The target was a bacterial matrixin-family metalloprotease, or one domain of it: DKNQATIYIATRDSELVSAYKQAISNWNATGAFVLQTTDNPNADIIAKDYSDAKTQAAGVAETERNALTNRISKVTVKLNTFYLKNKQFGYDHTRIVNTAEHELGHALGLGHNDQQHSVMQSKGSHYGIQEVDIQTL

The starting design was a 94-residue minibinder: MTYSVEVDEERGRVELSNDNRTFTLRFRPIEEKVPEDSIPPGLPAGPIALAFDEDGTLFLFLGPDDLRRFEVEHSESDREELREFVEEYEESQQ

Predicted structure:
């Protein structure tokens, strides 16, 4: 019955901080889930960045589980600055926000949705949160 | 300044040239897994993109439909010239 989680923004890149804050605000504006920003690094969700040219990911959500109970203990969402900060890959601020919303969508339990316009489409980062994403929560 | 990037994918060779200099470099595909719960990167505007990572590794990206990625071999002594080439080439493609 808990449609809320704490989130700690662990990146210091000002553009990514802005994108994470906007994505949190946009999910909160749906009314379907509450993301509460905290300064406590022991949050339910950690939002960070990395730089890796060798992966096929501009963003990723990683679930950590307690090895004994198999319960989710933490979700880390990461934005890949190698791609997001290089102009040749076509990212503007809106697309970065969409990418952050997508990874947070995974943290909220959403899978990919390629059947409709959706923030959870598996490619493109061209859509933010849509009504269908809210209904699926 | 005129920039040319010519790719021979079958032979794994890329030729980078401008009015002053030509580099002929070998490249190979990057072996990788697609992470779960992820989103792939955007596609470059042009069919060819070049970028260095933080470690000084040079990458070649081929499109336009799907992003295919390659590591480009280069000597350490050429790296600074190649960084300048890549920066200028990518600006010219904006």
């Amino acid at each position: 019955d808990k449609n809320q989680a704490t989130i700690y923004i662990a990146t210091r890149d000002s553009e990514l901080v802005s994108a994470y804050k906007q994505a949190i605000s946009n999910w909160n504006a749906t009314g379907a889930f509450v993301l509460q920003t905290t300064d406590n690094p022991n949050a339910d969700i950690i939002a960070k960045d990395y730089s890796d040219a060798k992966t096929q990911a501009a963003g990723v959500a990683e679930t950590e589980r307690n090895a004994l109970t198999n319960r989710i203990s933490k979700v880390t969402v990461k934005l890949n600055t190698f791609y997001l900060k290089n102009k040749q890959f076509g990212y503007d601020h809106t697309r970065i926000v969409n990418t952050a919303e997508h990874e947070l969508g995974h943290a909220l339990g959403l899978g990919h949705n390629d059947q409709q316009h959706s923030v959870m489409q598996s490619k493109g980062s061209h859509y933010g949160i849509q009504e269908v994403d809210i209904q699926t929560l | 300044m005129t920039y040319s990037v010519e790719v021979d994918e079958e032979r794994g060779r890329v030729e980078l040239s401008n009015d002053n200099r030509t580099f002929t470099l070998r490249f190979r595909p990057i072996e990788e897994k697609v992470p779960e719960d992820s989103i792939p990167p955007g596609l470059p505007a042009g069919p060819i993109a070049l970028a260095f990572d933080e470690d000084g590794t040079l990458f070649l990206f081929l499109g336009p439909d799907d992003l295919r990625r390659f590591e480009v071999e280069h000597s350490e002594s050429d790296r600074e010239e190649l960084r300048e080439f890549v920066e200028e080439y990518e600006e010219s493609q904006q």

A binder loop lay along the target's A58–A61 strand, beside the zinc-binding motif's H102, E103, H106 and H112 and the loop around K123. The binder's sheet faced the target's A53–Q56 loop and a patch formed by F82, Y83, Q88 and F89.

All structures and binding outcomes here were computed, and none came from an assay. Each candidate was built from and compared with the best design so far, the template. Edited positions are always the binder's.

## Candidate 1

We begin with E15->V + G42->E + E90->V. Strand residue E15 had no lasting target contact, loop residue G42 hydrogen-bonded through its backbone to the target's Y91, and helical E90 rested against the target's Q88.

The combination was predicted to boost binding and became the template. E42 added a salt bridge to the target's R95 and hydrogen bonds to S125, while V90 stayed against Q88. Giving position 42 a polar side chain probably helped, though that edit was never tested alone.

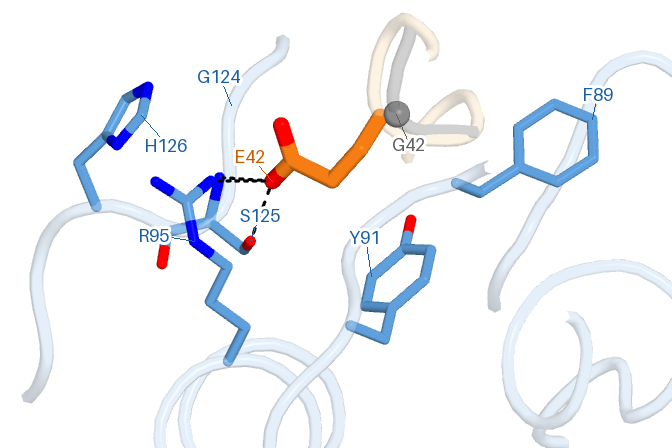
G42->E near the target's Y91, R95 and S125, with the old side chain gray, the new one orange and target residues blue. Dashes in these pictures mark polar contacts in a single prediction; a bond that most other predictions lack is treated as absent in the text.

## Candidate 2

Next came I39->H + F59->H + R69->L. Loop residue I39 lay against the target's H102 and K123. From the sheet, F59 covered the target's A53 and K54, and R69 hydrogen-bonded to A53's backbone.

Predicted binding diminished sharply. H39 kept its backbone pairing with the target, but H59 lost K54 and L69 traded the hydrogen bond for packing. Two polar imidazoles may have been poor substitutes for hydrophobic side chains.

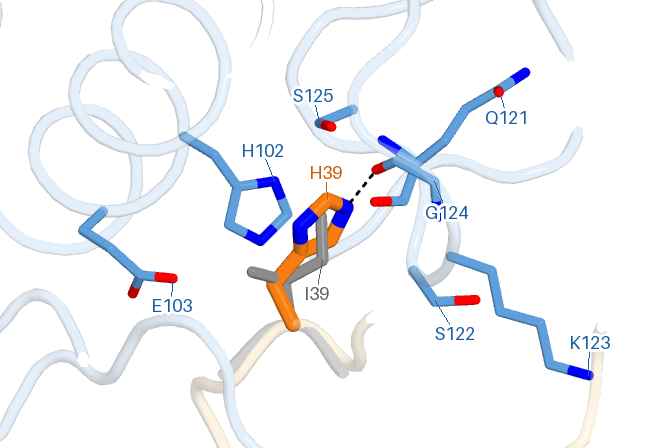
I39->H among the target's H102, E103 and K123.

## Candidate 3

In I30->V + V90->Y + Q94->E, the original I30 grazed the target's K54, V90 met Q88, and terminal Q94 leaned on K87.

These edits were predicted to diminish binding greatly. V30 and Y90 kept their partners, but E94 left K87, and the binder's E42 lost its hydrogen bonds to the target's S125. Those losses may have contributed.

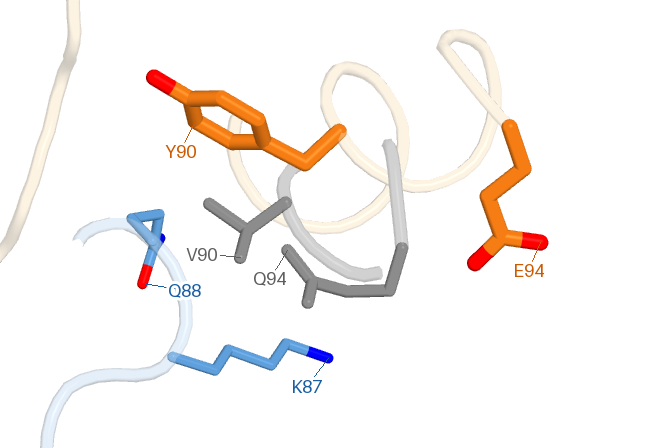
V90->Y + Q94->E beside the target's K87 and Q88.

## Candidate 4

I48->V + A51->R + F52->Y altered a single strand. A51 sat against the target's F82, while I48 and F52 only brushed Q88 and F82, respectively.

Binding was predicted to diminish steeply, although R51 hydrogen-bonded to the backbone of the target's F82 and reached N86. The contacts leave this unexplained, but a long, charged side chain may fit poorly against that aromatic ring.

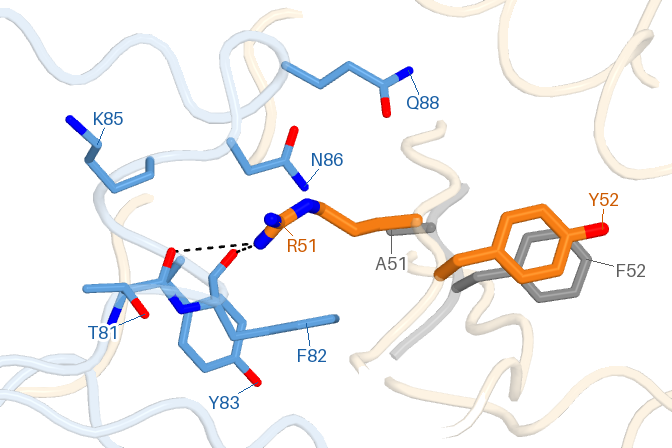
A51->R + F52->Y near the target's F82 and N86.

## Candidate 5

Now consider I39->H + P41->V + R69->M. I39 adjoined the target's H102 and K123, P41 touched Q56, A57 and Y83, and R69 bonded to the A53 backbone.

The changes were predicted to diminish binding substantially. H39 and V41 made new hydrogen bonds, but M69 made none, and the binder's E42 lost the target's Y91. Removing proline may have loosened the loop.

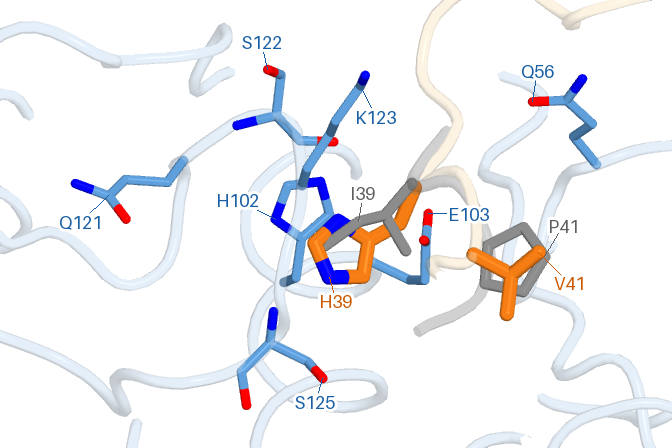
I39->H + P41->V with the target's Q56, H102, S122 and S125.

## Candidate 6

P41->I + P44->E + R69->E replaced loop prolines lying against the target's Y83 and F89, respectively, and the arginine beside its A53 and Q56.

Predicted binding diminished severely, and the binder could not be placed reliably. Losing both prolines could have freed the loop while putting charge beside an aromatic surface.

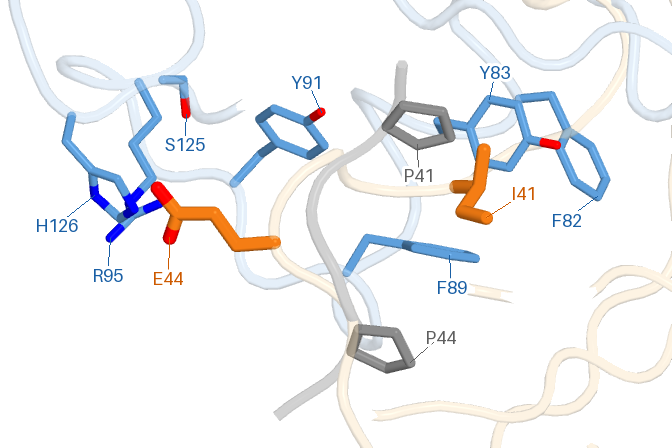
P41->I + P44->E laid onto the template's pose, near the target's Y83, F89 and Y91.

## Candidate 7

With I30->D + L50->T + F61->S, we turn mainly to the sheet. I30 skimmed the target's K54, L50's backbone bonded to Q88, and F61 nestled against F82, Y83 and F89.

This set was predicted to diminish binding drastically, leaving no trustworthy bound arrangement. Serine probably could not cover the aromatic patch, and replacing three hydrophobic residues may also have unsettled the fold.

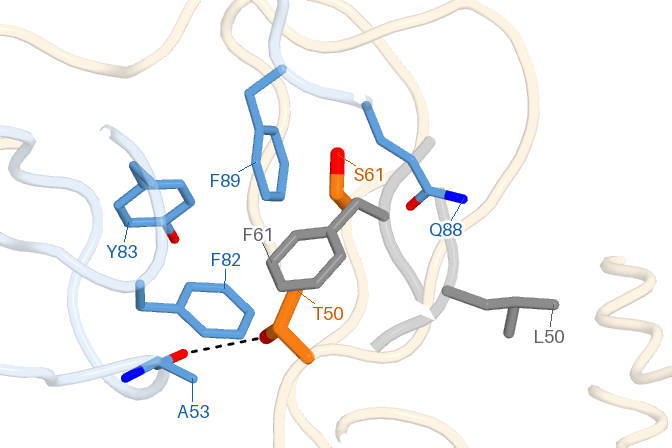
F61->S + L50->T facing the target's F82, Y83, Q88 and F89.

## Candidate 8

The edits here were P40->L + F61->I + R69->L. P40 touched the target's K123, F61 met its aromatic patch, and R69 contacted its A53 and Q56.

Together they were predicted to boost binding, and all three entered the template. L40 reached the target's Q56 and formed backbone hydrogen bonds with S122 and G124. I61 retained F82 and F89, and L69 lay against T55 and Q56. The binder's S38 and I39 gained backbone bonds to the target's H102 and E103, respectively, although E42 lost Y91.

Unlike proline, leucine has a backbone NH to donate, which plausibly helped seat the loop. The credit cannot be divided, however, and R69->L had also appeared in candidate 2.

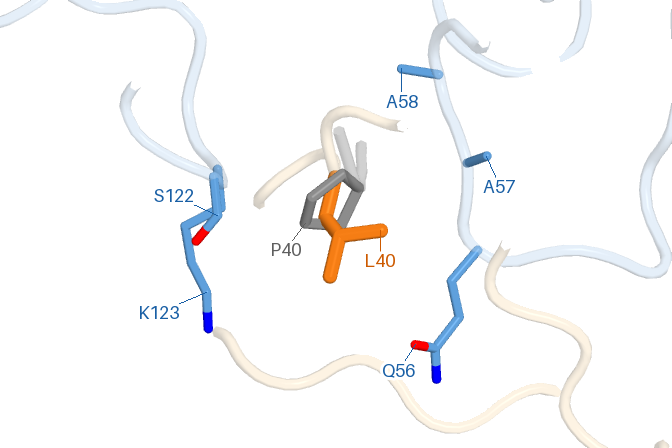
P40->L beside the target's Q56, S122 and K123.

## Candidate 9

Before P35->K + L50->I + E91->D, loop residue P35 rested on the target's V60, L50's backbone bonded to Q88, and helical E91 had no persistent partner.

The prediction was for diminished binding, despite salt bridges from K35 to the target's E62 and from D91 to K87. I50 kept its bond, but I39 lost its own to the target's E103. Surface charge pairs may not have compensated for a disturbed loop.

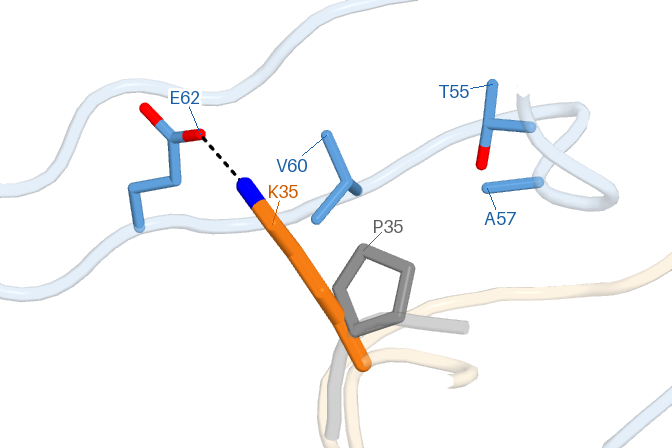
P35->K near the target's V60 and E62.

## Candidate 10

D37->P + E42->L + R68->K followed. D37 paired with the backbone of the target's A61 and touched H106, while E42 now hydrogen-bonded to H126. R68 made no sustained contact.

These edits were predicted to diminish binding. P37 preserved the pairing, but L42 could not bond to the target's H126, and the loop's bonds to H102 and E103 disappeared. Weaker polar anchoring was a likely cause.

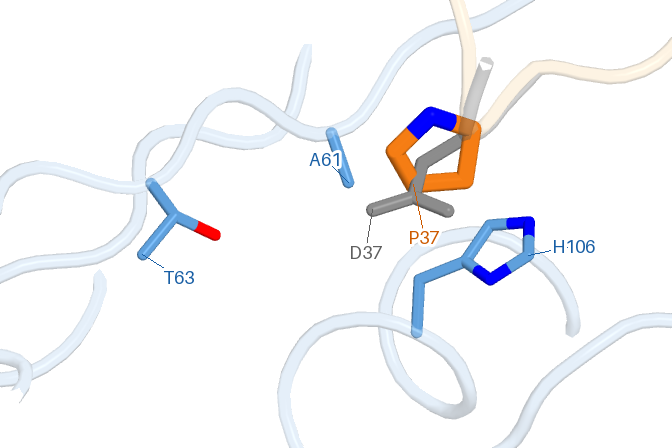
D37->P beside the target's A61 and H106.

## Candidate 11

In E31->K + E36->L + A51->I, loop residue E31 had no regular partner, E36 grazed the target's H112, and A51 met its F82.

Modelled binding diminished markedly. K31 and L36 made only glancing contact. I51 reached the target's N86 and F89, while the binder's I61 lost F89. As with arginine earlier, extra bulk at 51 may have crowded the patch.

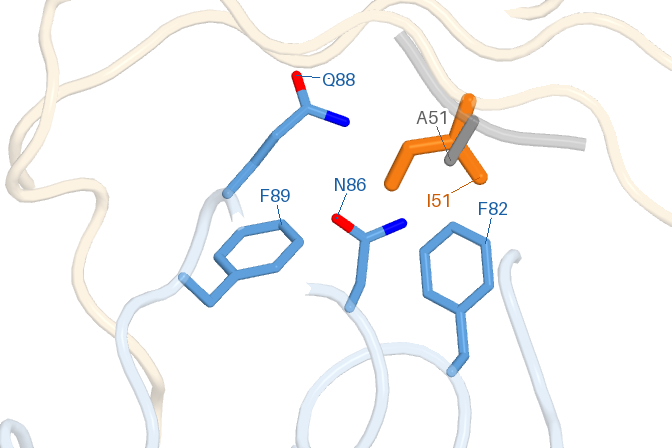
A51->I against the target's F82, N86 and F89.

## Candidate 12

I39->H + L40->G + P41->I rewrote the loop's center. I39 lay by the target's H102, L40 by Q56 and K123, and P41 by A58, Y83 and Y91.

The result was a predicted diminution of binding. H39 hydrogen-bonded to the target's H102, and G40 kept its backbone bonds, but leucine's packing vanished and I41 missed Y91. Added flexibility and lost packing may have outweighed the new bonds.

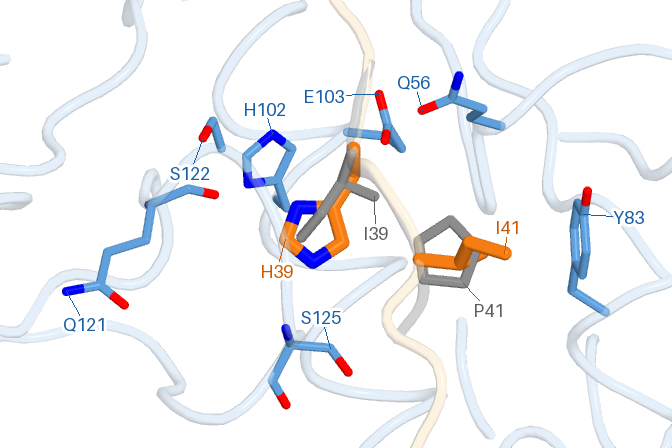
I39->H + P41->I near the target's Q56, Y83 and H102.

## Candidate 13

E42->M + D66->P + L67->N touched two loops. E42 bonded to the target's H126, D66 formed a salt bridge with K123, and L67 lay against F89.

Binding was predicted to diminish. All three interactions disappeared, although the binder's D65 took over the salt bridge. Methionine, like leucine before it, probably lacked the polarity that suited position 42.

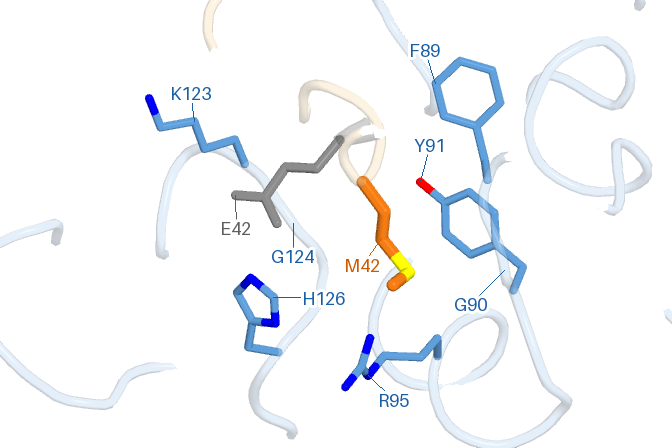
E42->M near the target's K123, G124 and H126.

## Candidate 14

For I39->L + L40->P + E84->R, recall that I39 adjoined the target's H102 and E103, and L40 bonded to S122 and G124. Helical E84 had no steady partner.

The trio was predicted to diminish binding strongly. L39 lacked the bond to the target's E103, and P40 lost those to S122 and G124. This supported a role for a free backbone NH at 40, without isolating it.

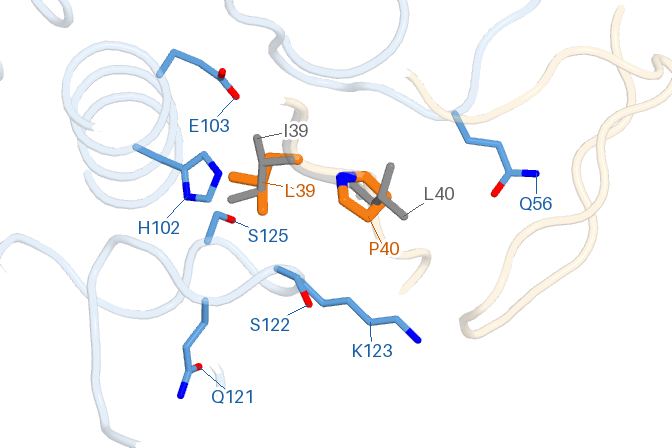
I39->L + L40->P among the target's H102, E103, S122 and K123.

## Candidate 15

L40->E + P41->I + P44->D removed side chains resting on the target's Q56 and K123, its Y83 and Y91, and its F89, respectively.

Predicted binding diminished greatly. E40 formed a salt bridge with the target's K123 but lost the backbone bonds, and neither I41 nor D44 held a contact. Without these prolines and leucine, the loop seemed to sit differently.

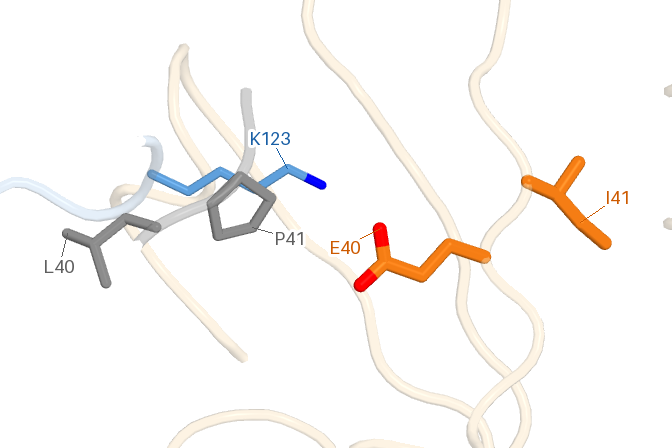
L40->E + P41->I by the target's K123, with the template laid onto the new pose.

## Candidate 16

In I30->D + P35->L + L50->Q, I30 had leaned on the target's K54, P35 on V60, and L50's backbone had bonded to Q88.

These edits were predicted to diminish binding severely, and no dependable placement emerged. As in candidate 7, polar residues at 30 and 50 may have undermined the binder's own packing.

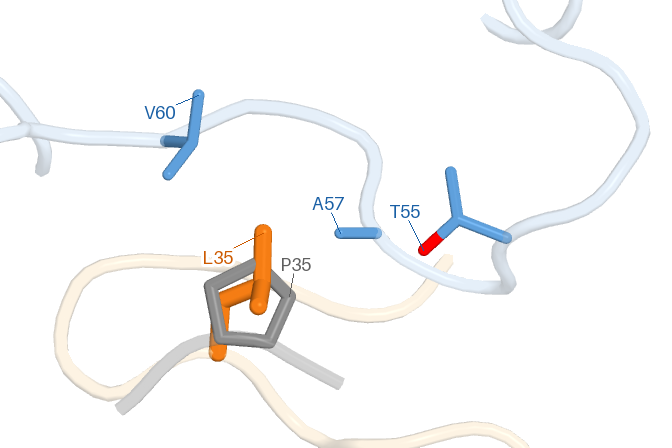
P35->L near the target's A57 and V60.

## What the target wanted

Candidate 8 was the best overall, carrying E15->V + P40->L + G42->E + F61->I + R69->L + E90->V. Its interface was modelled confidently, and the edits were predicted to boost binding greatly over the start.

Its sequence was: MTYSVEVDEERGRVVLSNDNRTFTLRFRPIEEKVPEDSILPELPAGPIALAFDEDGTLFLILGPDDLRLFEVEHSESDREELREFVEEYVESQQ

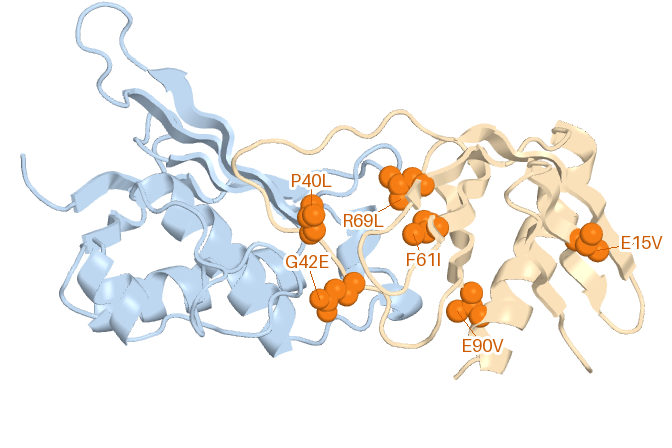
The final complex, with the target pale blue, the binder pale orange and side chains differing from the start as orange spheres.

Since edits always came in groups, preferences at single positions remained inferences. The predictions favored a loop at binder positions 37–42, hydrogen-bonded through its backbone to the target's A58–A61 strand, H102, E103, S122 and G124. They favored isoleucine at 39, leucine with its free backbone NH at 40, proline at 41 and polar glutamate at 42, flanked by prolines at 35 and 44.

Against the target's F82 and F89, they favored a small alanine at binder position 51 and a hydrophobic residue at 61, with L67 alongside. Leucine at 69 was accommodated by the target's T55 and Q56.

They disfavored histidine at 39, bulk at 51, acidic residues at 44 and polar replacements at 30, 50 or 61. New salt bridges did not rescue candidates that lost the loop's backbone hydrogen bonds.